# Editing a nanobody against a Methanomicrobiales protein adenylyltransferase

The target is a protein adenylyltransferase from Methanomicrobiales, possibly just one domain of it. The nanobody (VHH) sits against a helical surface that mixes hydrophobic and polar side chains. Every structure and binding outcome here comes from prediction, with nothing measured experimentally.

Target sequence: MVSIAVTTIIRKGRGGEDLRRLEEHLTILRESFGVRRIGIFGSVARGEETPASDIDILVEFARGRATFQNFMSLIAYLEDLFGRKVDVVTTGGIDPYLRPYTLREVIWCEA

Starting nanobody: QVQLQESGGGLVQPGGSLRLSCAASGTTVSTSAMGWYRQAPGKERELVASIPPLDNIHYAESVEGRFTISRDNVKNTLYLQMNSLKPEDTAMYYCRDIIKDSWGQGTQVTVSS

A model of the two together, with the target as the first chain:
């Protein structure tokens, strides 16, 4: 679980820029990609990212939008948006062993 | 610098058709996430159609089945074919490079009986 103080620090650092960039695109993500929720986890959420770090994205799609084409299109979109590699995981696709840890650290974009 | 120039708008009767064009420079239409938006008087700008990477095309519910987004890689141009036009389609139509957040100046479409 990420505390309020840690979340505030992350939002002001490099990870905060990634989150803000993602939040600026929430409307298109919802409308064109059918995204219900999207957030950042992994090294970016922990404040441990480097310029070379992949961005770990957690996404929840609306019903019927979790298709292979939509998923691959979203990856391509986000890689263009961030200018670096992203790893996208759906909420239904989280490794069950890692699920509690992933959900504990994820920082969801706020509308 | 991205420059987008829309054309093809005009006055048309209900049930008519129009084809909008968006000539682009400073971006590659074939690989960029591109979209058509519209703004009717007194309303917010809304997405009409988008063509994200890998041609994962999406239409607003109000235009699905009537409008078709496409692109010509040789001319670096985005298109919107609008068929079965209705008065509620009346708006200023804008082309957008979504990631670069670049907009054209718009082309007016007016559908009146």
């Amino acid at each position: 679980m990420v505390s309020i103080a840690v979340t505030t620090i992350i939002r002001k650092g490099r990870g905060g820029e990634d989150l803000r960039r993602l939040e600026e695109h929430l409307t298109i993500l919802r409308e064109s990609f059918g995204v219900r929720r999207i957030g950042i986890f992994g090294s970016v959420a922990r404040g441990e990212e480097t310029p070379a770090s992949d961005i770990d994205i957690l996404v929840e799609f609306a019903r019927g939008r979790a298709t292979f084409q939509n998923f691959m299109s979203l990856i391509a979109y986000l890689e263009d948006l961030f200018g670096r590699k992203v790893d996208v995981v759906t909420t239904g696709g989280i490794d069950p062993y890692l699920r509690p840890y992933t959900l504990r650290e994820v920082i969801w974009c706020e509308a | 610098q991205v420059q987008l120039q829309e054309s093809g708008g005009g006055l048309v009767q209900p049930g008519g058709s129009l084809r909008l064009s968006c000539a682009a420079s400073g971006t590659t239409v074939s690989t960029s996430a591109m979209g058509w938006y519209r703004q009717a008087p007194g309303k917010e700008r809304e997405l009409v159609a988008s063509i994200p990477p890998l041609d994962n095309i999406h239409y607003a519910e109000s235009v699905e089945g009537r409008f078709t987004i496409s692109r010509d890689n040789v001319k670096n141009t985005l298109y919107l074919q609008m068929n079965s036009l209705k008065p509620e389609d009346t708006a200023m139509y804008y082309c957008r490079d979504i990631i670069k957040d670049s907009w054209g100046q718009g082309t007016q479409v007016t559908v009146s009986s």

Numbering runs sequentially along each chain, with no antibody scheme. The site includes target Ile28, Glu31, Ser32 and Phe33, along with a stretch from Asn70 to Leu81. Each trial edits the parent, meaning the best design so far.

## Trial 1: N56L

Binder Asn56, in CDR2, hydrogen-bonds to target Asn70 and Ser73 and rests against Gln69 and Ser73. The N56L variant is predicted to associate far less readily than the parent. No reliable pose emerges. Leucine is similar in size but lacks the amide, so lost hydrogen bonding is the likely cause.

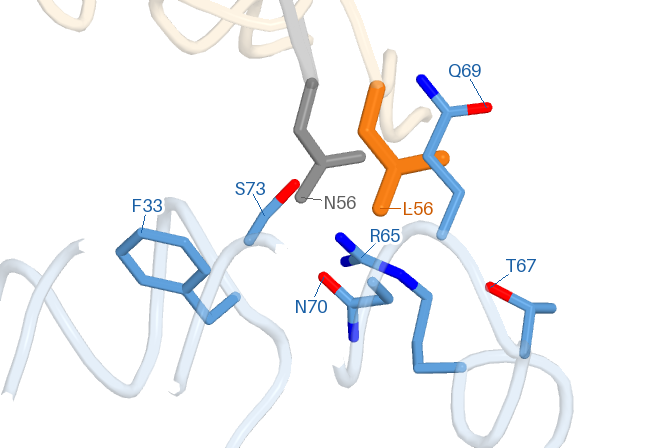
N56L near target Gln69, Asn70 and Ser73, with the old side chain gray, the new one orange and target residues blue. These views use one predicted model apiece and draw its polar contacts as dashes; only those that persist from model to model count as bonds in the text.

## Trial 2: N56F

Phenylalanine replaces the same asparagine, the partner of target Asn70 and Ser73. Here is the call for N56F: predicted binding is sharply down. The complex cannot be modelled with confidence, and extra hydrophobic surface seems a poor substitute for those polar contacts.

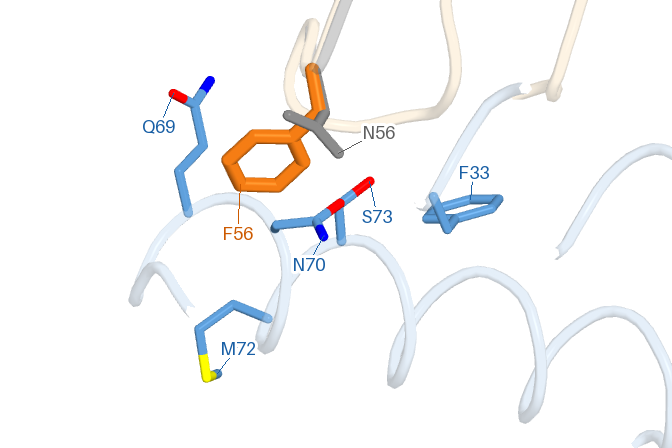
N56F laid onto the parent's pose, near target Phe33, Asn70 and Ser73.

## Trial 3: A33S

Binder Ala33, in CDR1, lies against target Tyr77. After A33S, the predicted affinity is higher, and this variant becomes the parent. Serine still touches Tyr77, while a backbone hydrogen bond between binder Asp55 and target Gln69 disappears. The added hydroxyl shows no new hydrogen bond, so the contacts don't explain the gain.

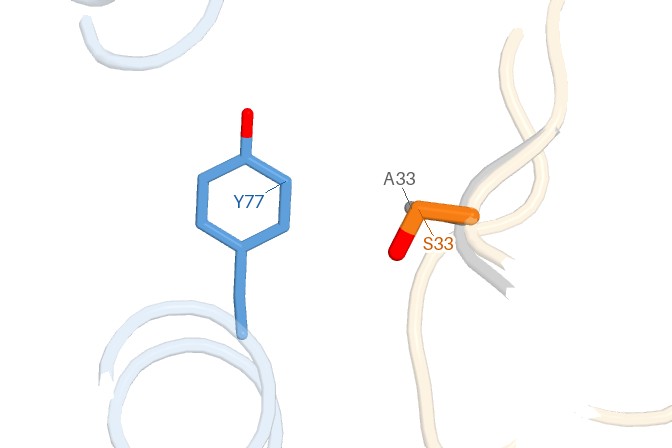
A33S beside target Tyr77.

## Trial 4: N56L

Leucine is tried at 56 in the new parent, where the asparagine still hydrogen-bonds to target Asn70 and Ser73. This variant is expected to associate much less readily than the parent. Again there is no dependable pose, so binder Ser33 apparently cannot compensate for the missing amide.

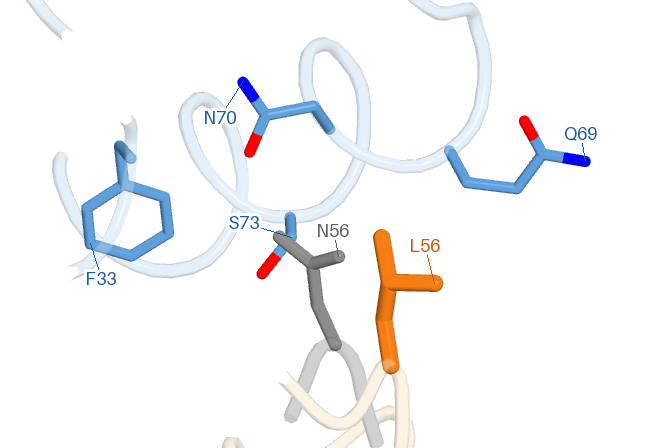
N56L near target Phe33, Gln69, Asn70 and Ser73.

## Trial 5: N56Y

Tyrosine brings a ring and a hydroxyl to the spot where binder Asn56 meets target Asn70 and Ser73. The call for N56Y is that modelled binding drops steeply. The nanobody's placement is uncertain. Tyrosine can hydrogen-bond, but its hydroxyl probably sits too far from the backbone to reach the same partners.

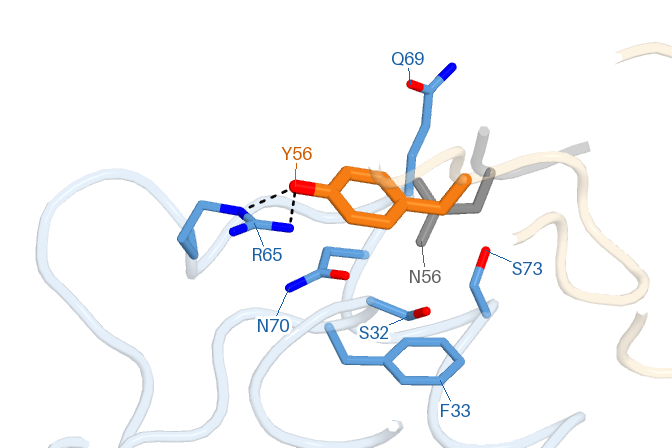
N56Y among target Phe33, Arg65, Asn70 and Ser73.

## Trial 6: N56Q

Glutamine keeps the amide that binder Asn56 offers target Asn70 and Ser73, adding one methylene. After N56Q, the computed affinity is far lower, and no convincing pose is found. This suggests that having the right group is not enough: it also has to sit at the right distance.

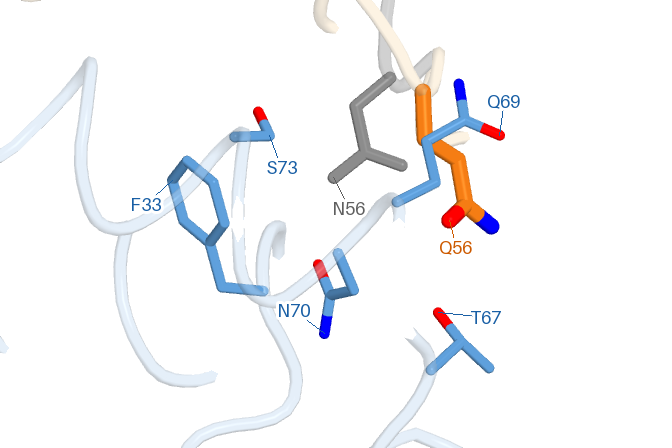
N56Q overlaid on the parent's pose, near target Gln69, Asn70 and Ser73.

## Trial 7: P52S

Binder Pro52, in CDR2, leans on target Phe33. The P52S variant is predicted to associate far less readily than the parent. It has no trustworthy pose. Serine is small and polar, and likely gives the aromatic ring too little nonpolar surface to pack against.

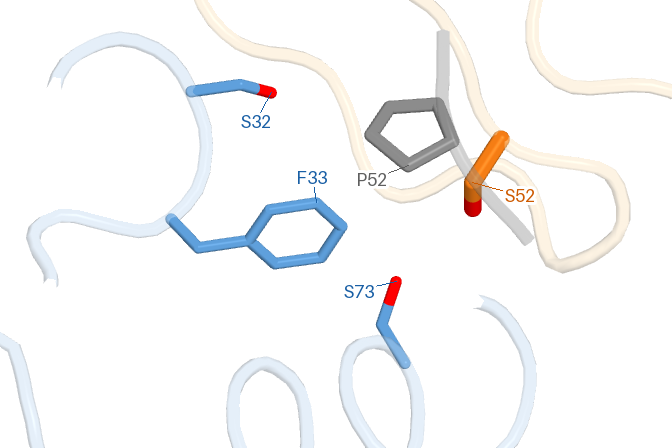
P52S superimposed on the parent's pose, near target Ser32, Phe33 and Ser73.

## Trial 8: I99V

Binder Ile99, in CDR3, contacts target Tyr77, Asp80 and Leu81. Here is the call for I99V: predicted binding is down. Valine reaches the same residues but, being one carbon smaller, may fill the space less well. Elsewhere, binder Asp55 regains its backbone hydrogen bond to target Gln69, while binder Asn56 loses its bond to target Ser73, which could also contribute.

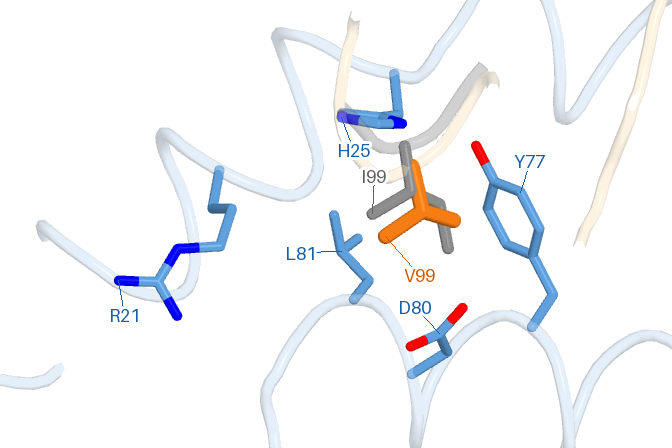
I99V beside target Tyr77, Asp80 and Leu81.

## Trial 9: P52D

Aspartate replaces the binder proline that touches target Phe33. After P52D, the expected affinity is much lower. The prediction does not settle on a bound arrangement. Burying a carboxylate against a phenyl ring would cost it its water and offer little in return, a plausible reason for the drop.

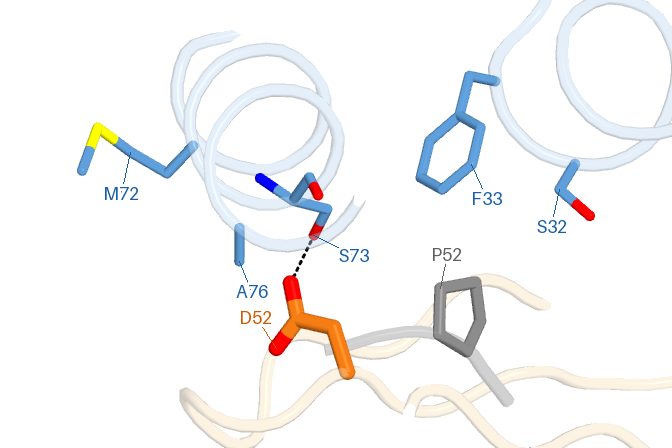
P52D near target Ser32, Phe33 and Ser73.

## Trial 10: S50D

Binder Ser50, in CDR2, hydrogen-bonds to target Ser32. The S50D variant is modelled as associating far less readily than the parent. No credible pose results. Aspartate is larger and would bring a negative charge near target Glu31, so crowding or repulsion may be responsible.

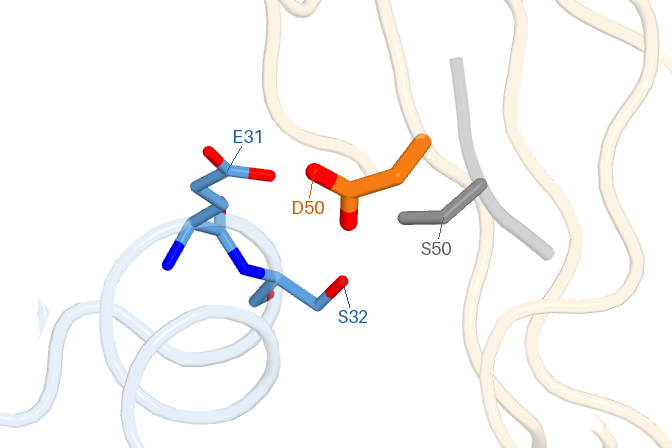
S50D beside target Glu31 and Ser32.

## Trial 11: N56G

Glycine removes the side chain through which binder Asn56 engages target Asn70 and Ser73. The call for N56G is a large fall in predicted binding, with no well-defined pose. Glycine adds no bulk, so crowding alone cannot explain the losses at this position. The asparagine seems to supply something the interface needs.

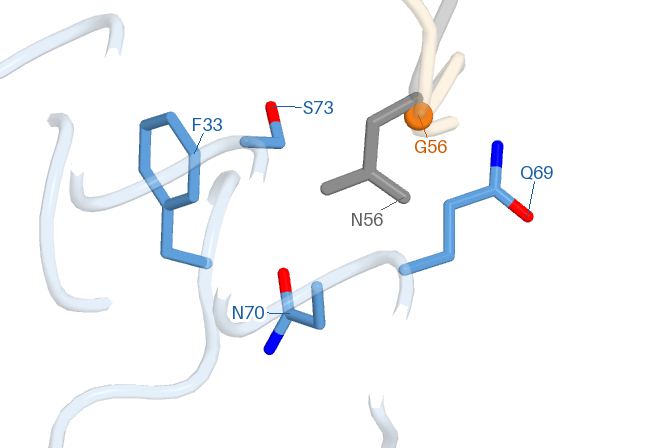
N56G laid onto the parent's pose, near target Gln69, Asn70 and Ser73.

## Trial 12: N56K

Lysine puts a long, positively charged chain where binder Asn56 hydrogen-bonds to target Asn70 and Ser73. After N56K, the modelled affinity is far lower. The docking is unreliable. Lysine can donate hydrogen bonds but cannot accept them, and it probably overshoots partners that suit a short amide.

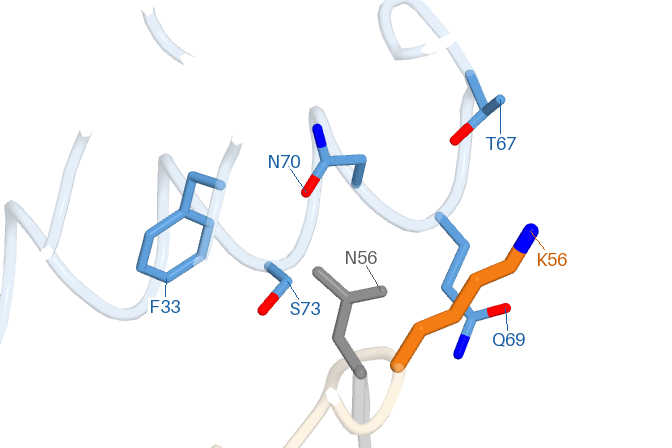
N56K overlaid on the parent's pose, near target Thr67, Asn70 and Ser73.

## Trial 13: I99Y

Tyrosine replaces binder Ile99, which nestles against target Tyr77, Asp80 and Leu81. The I99Y variant is predicted to associate much less readily than the parent. It cannot be placed confidently on the target. Taken with the valine result, this suggests a space closely matched to isoleucine, with little room for a ring.

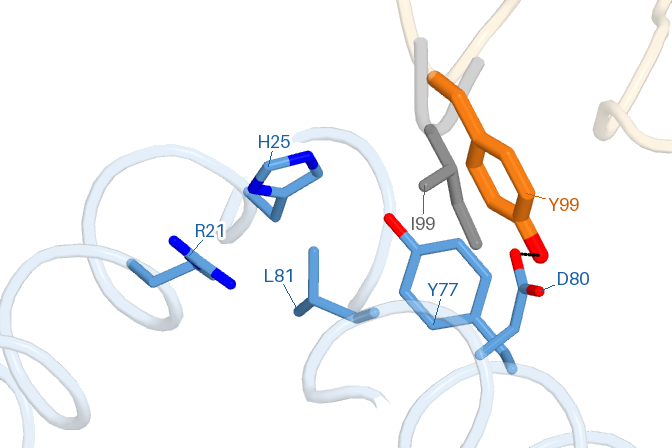
I99Y near target His25, Tyr77, Asp80 and Leu81.

## Trial 14: P52L

Leucine takes the place of binder Pro52, whose contact is with target Phe33. Here is the call for P52L: predicted binding is up, and the variant becomes the parent, keeping A33S. Leu52 holds on to Phe33 and also reaches target Ser32 and Tyr77, although a backbone hydrogen bond from binder Leu54 to target Gln69 is lost. The longer nonpolar chain likely fills space between the aromatic rings that proline left open, which serine and aspartate could not do.

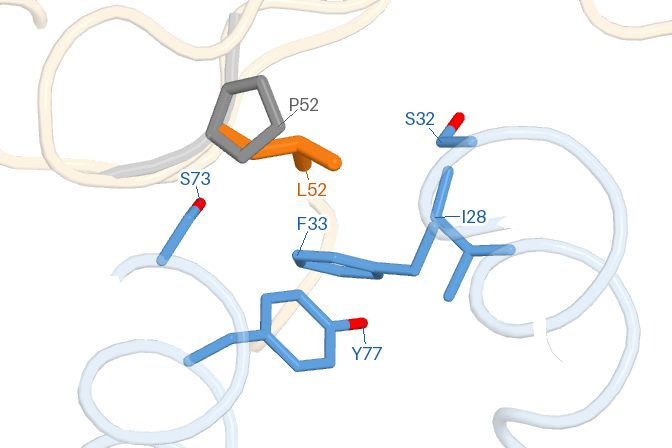
P52L among target Ser32, Phe33 and Tyr77.

## Trial 15: L52I

Binder Leu52, which touches target Ser32, Phe33 and Tyr77, is exchanged for its isomer. After L52I, the computed affinity is far lower. Isoleucine retains Phe33 and Tyr77 but loses Ser32, and the neighboring binder Pro53 comes away from target Ala76 and Tyr77. Binder Leu54 recovers its backbone bond to target Gln69, evidently to little benefit. Isoleucine branches closer to the backbone and may shift the loop, so shape appears to matter here as well as hydrophobicity.

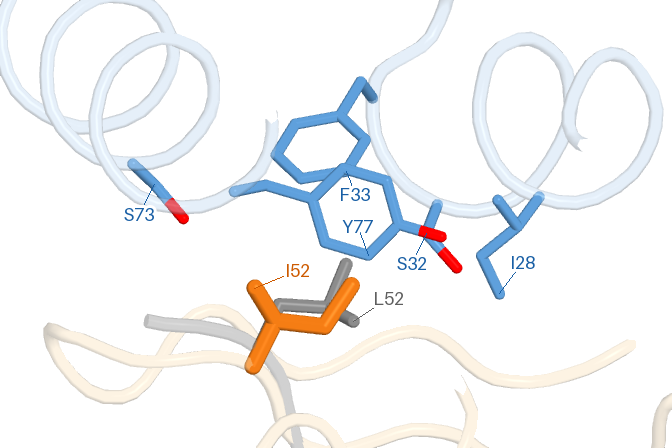
L52I among target Ser32, Phe33 and Tyr77.

## Trial 16: I99F

Phenylalanine is tried in place of binder Ile99, against target Tyr77, Asp80 and Leu81. The I99F variant is expected to associate far less readily than the parent. No firm pose is obtained. Since this ring has no hydroxyl, the problem it shares with tyrosine is probably aromatic bulk or shape.

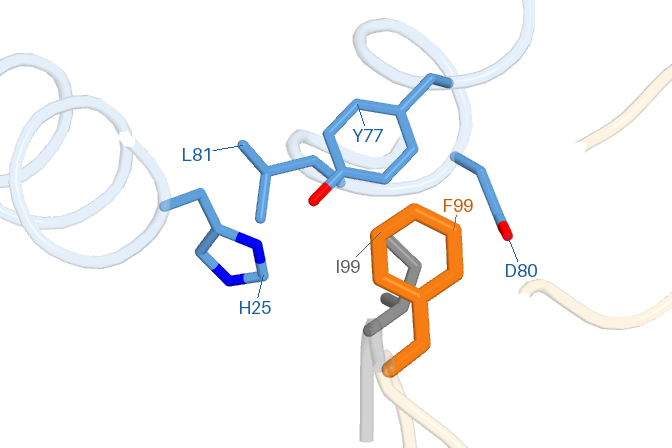
I99F near target His25, Tyr77, Asp80 and Leu81.

## What this target wants from a binder

The best design is A33S+P52L. It has a confidently modelled interface and is predicted to bind far better than the starting nanobody.

Final nanobody: QVQLQESGGGLVQPGGSLRLSCAASGTTVSTSSMGWYRQAPGKERELVASILPLDNIHYAESVEGRFTISRDNVKNTLYLQMNSLKPEDTAMYYCRDIIKDSWGQGTQVTVSS

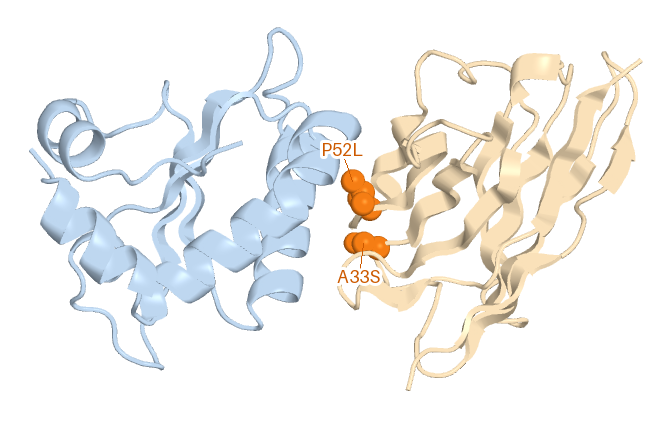
The final complex, with the target pale blue, the binder pale orange and the side chains changed by A33S+P52L as orange spheres.

The predictions favor close packing around target Tyr77, which meets binder Ser33, Leu52, Pro53, Ile98 and Ile99. Position 52 does best with leucine, spanning target Phe33 and Tyr77; serine, aspartate and even isoleucine fare badly. Position 99 prefers isoleucine, with valine apparently too small and aromatic rings too large. At binder position 33, serine is favored over alanine for reasons that remain unclear.

The polar contacts seem to need short, neutral side chains. Keep binder Asn56 for target Asn70 and Ser73, since every replacement tried brings a large predicted loss. Keep binder Ser50 for target Ser32, and avoid aspartate there. Backbone bonds to target Gln69 look dispensable, as both retained edits give one up.

Other contacts were never tested by an edit. Binder His58 hydrogen-bonds to the backbone of target Glu31, and the backbone of binder Pro53 bonds to target Ser73. Binder Leu54 covers target Met72, while binder Ile98 and framework Leu47 rest on target Ile28. Overall, the predictions favor precisely shaped aliphatic side chains and well-placed neutral hydrogen bonds, and disfavor the added charges and aromatic rings tried here.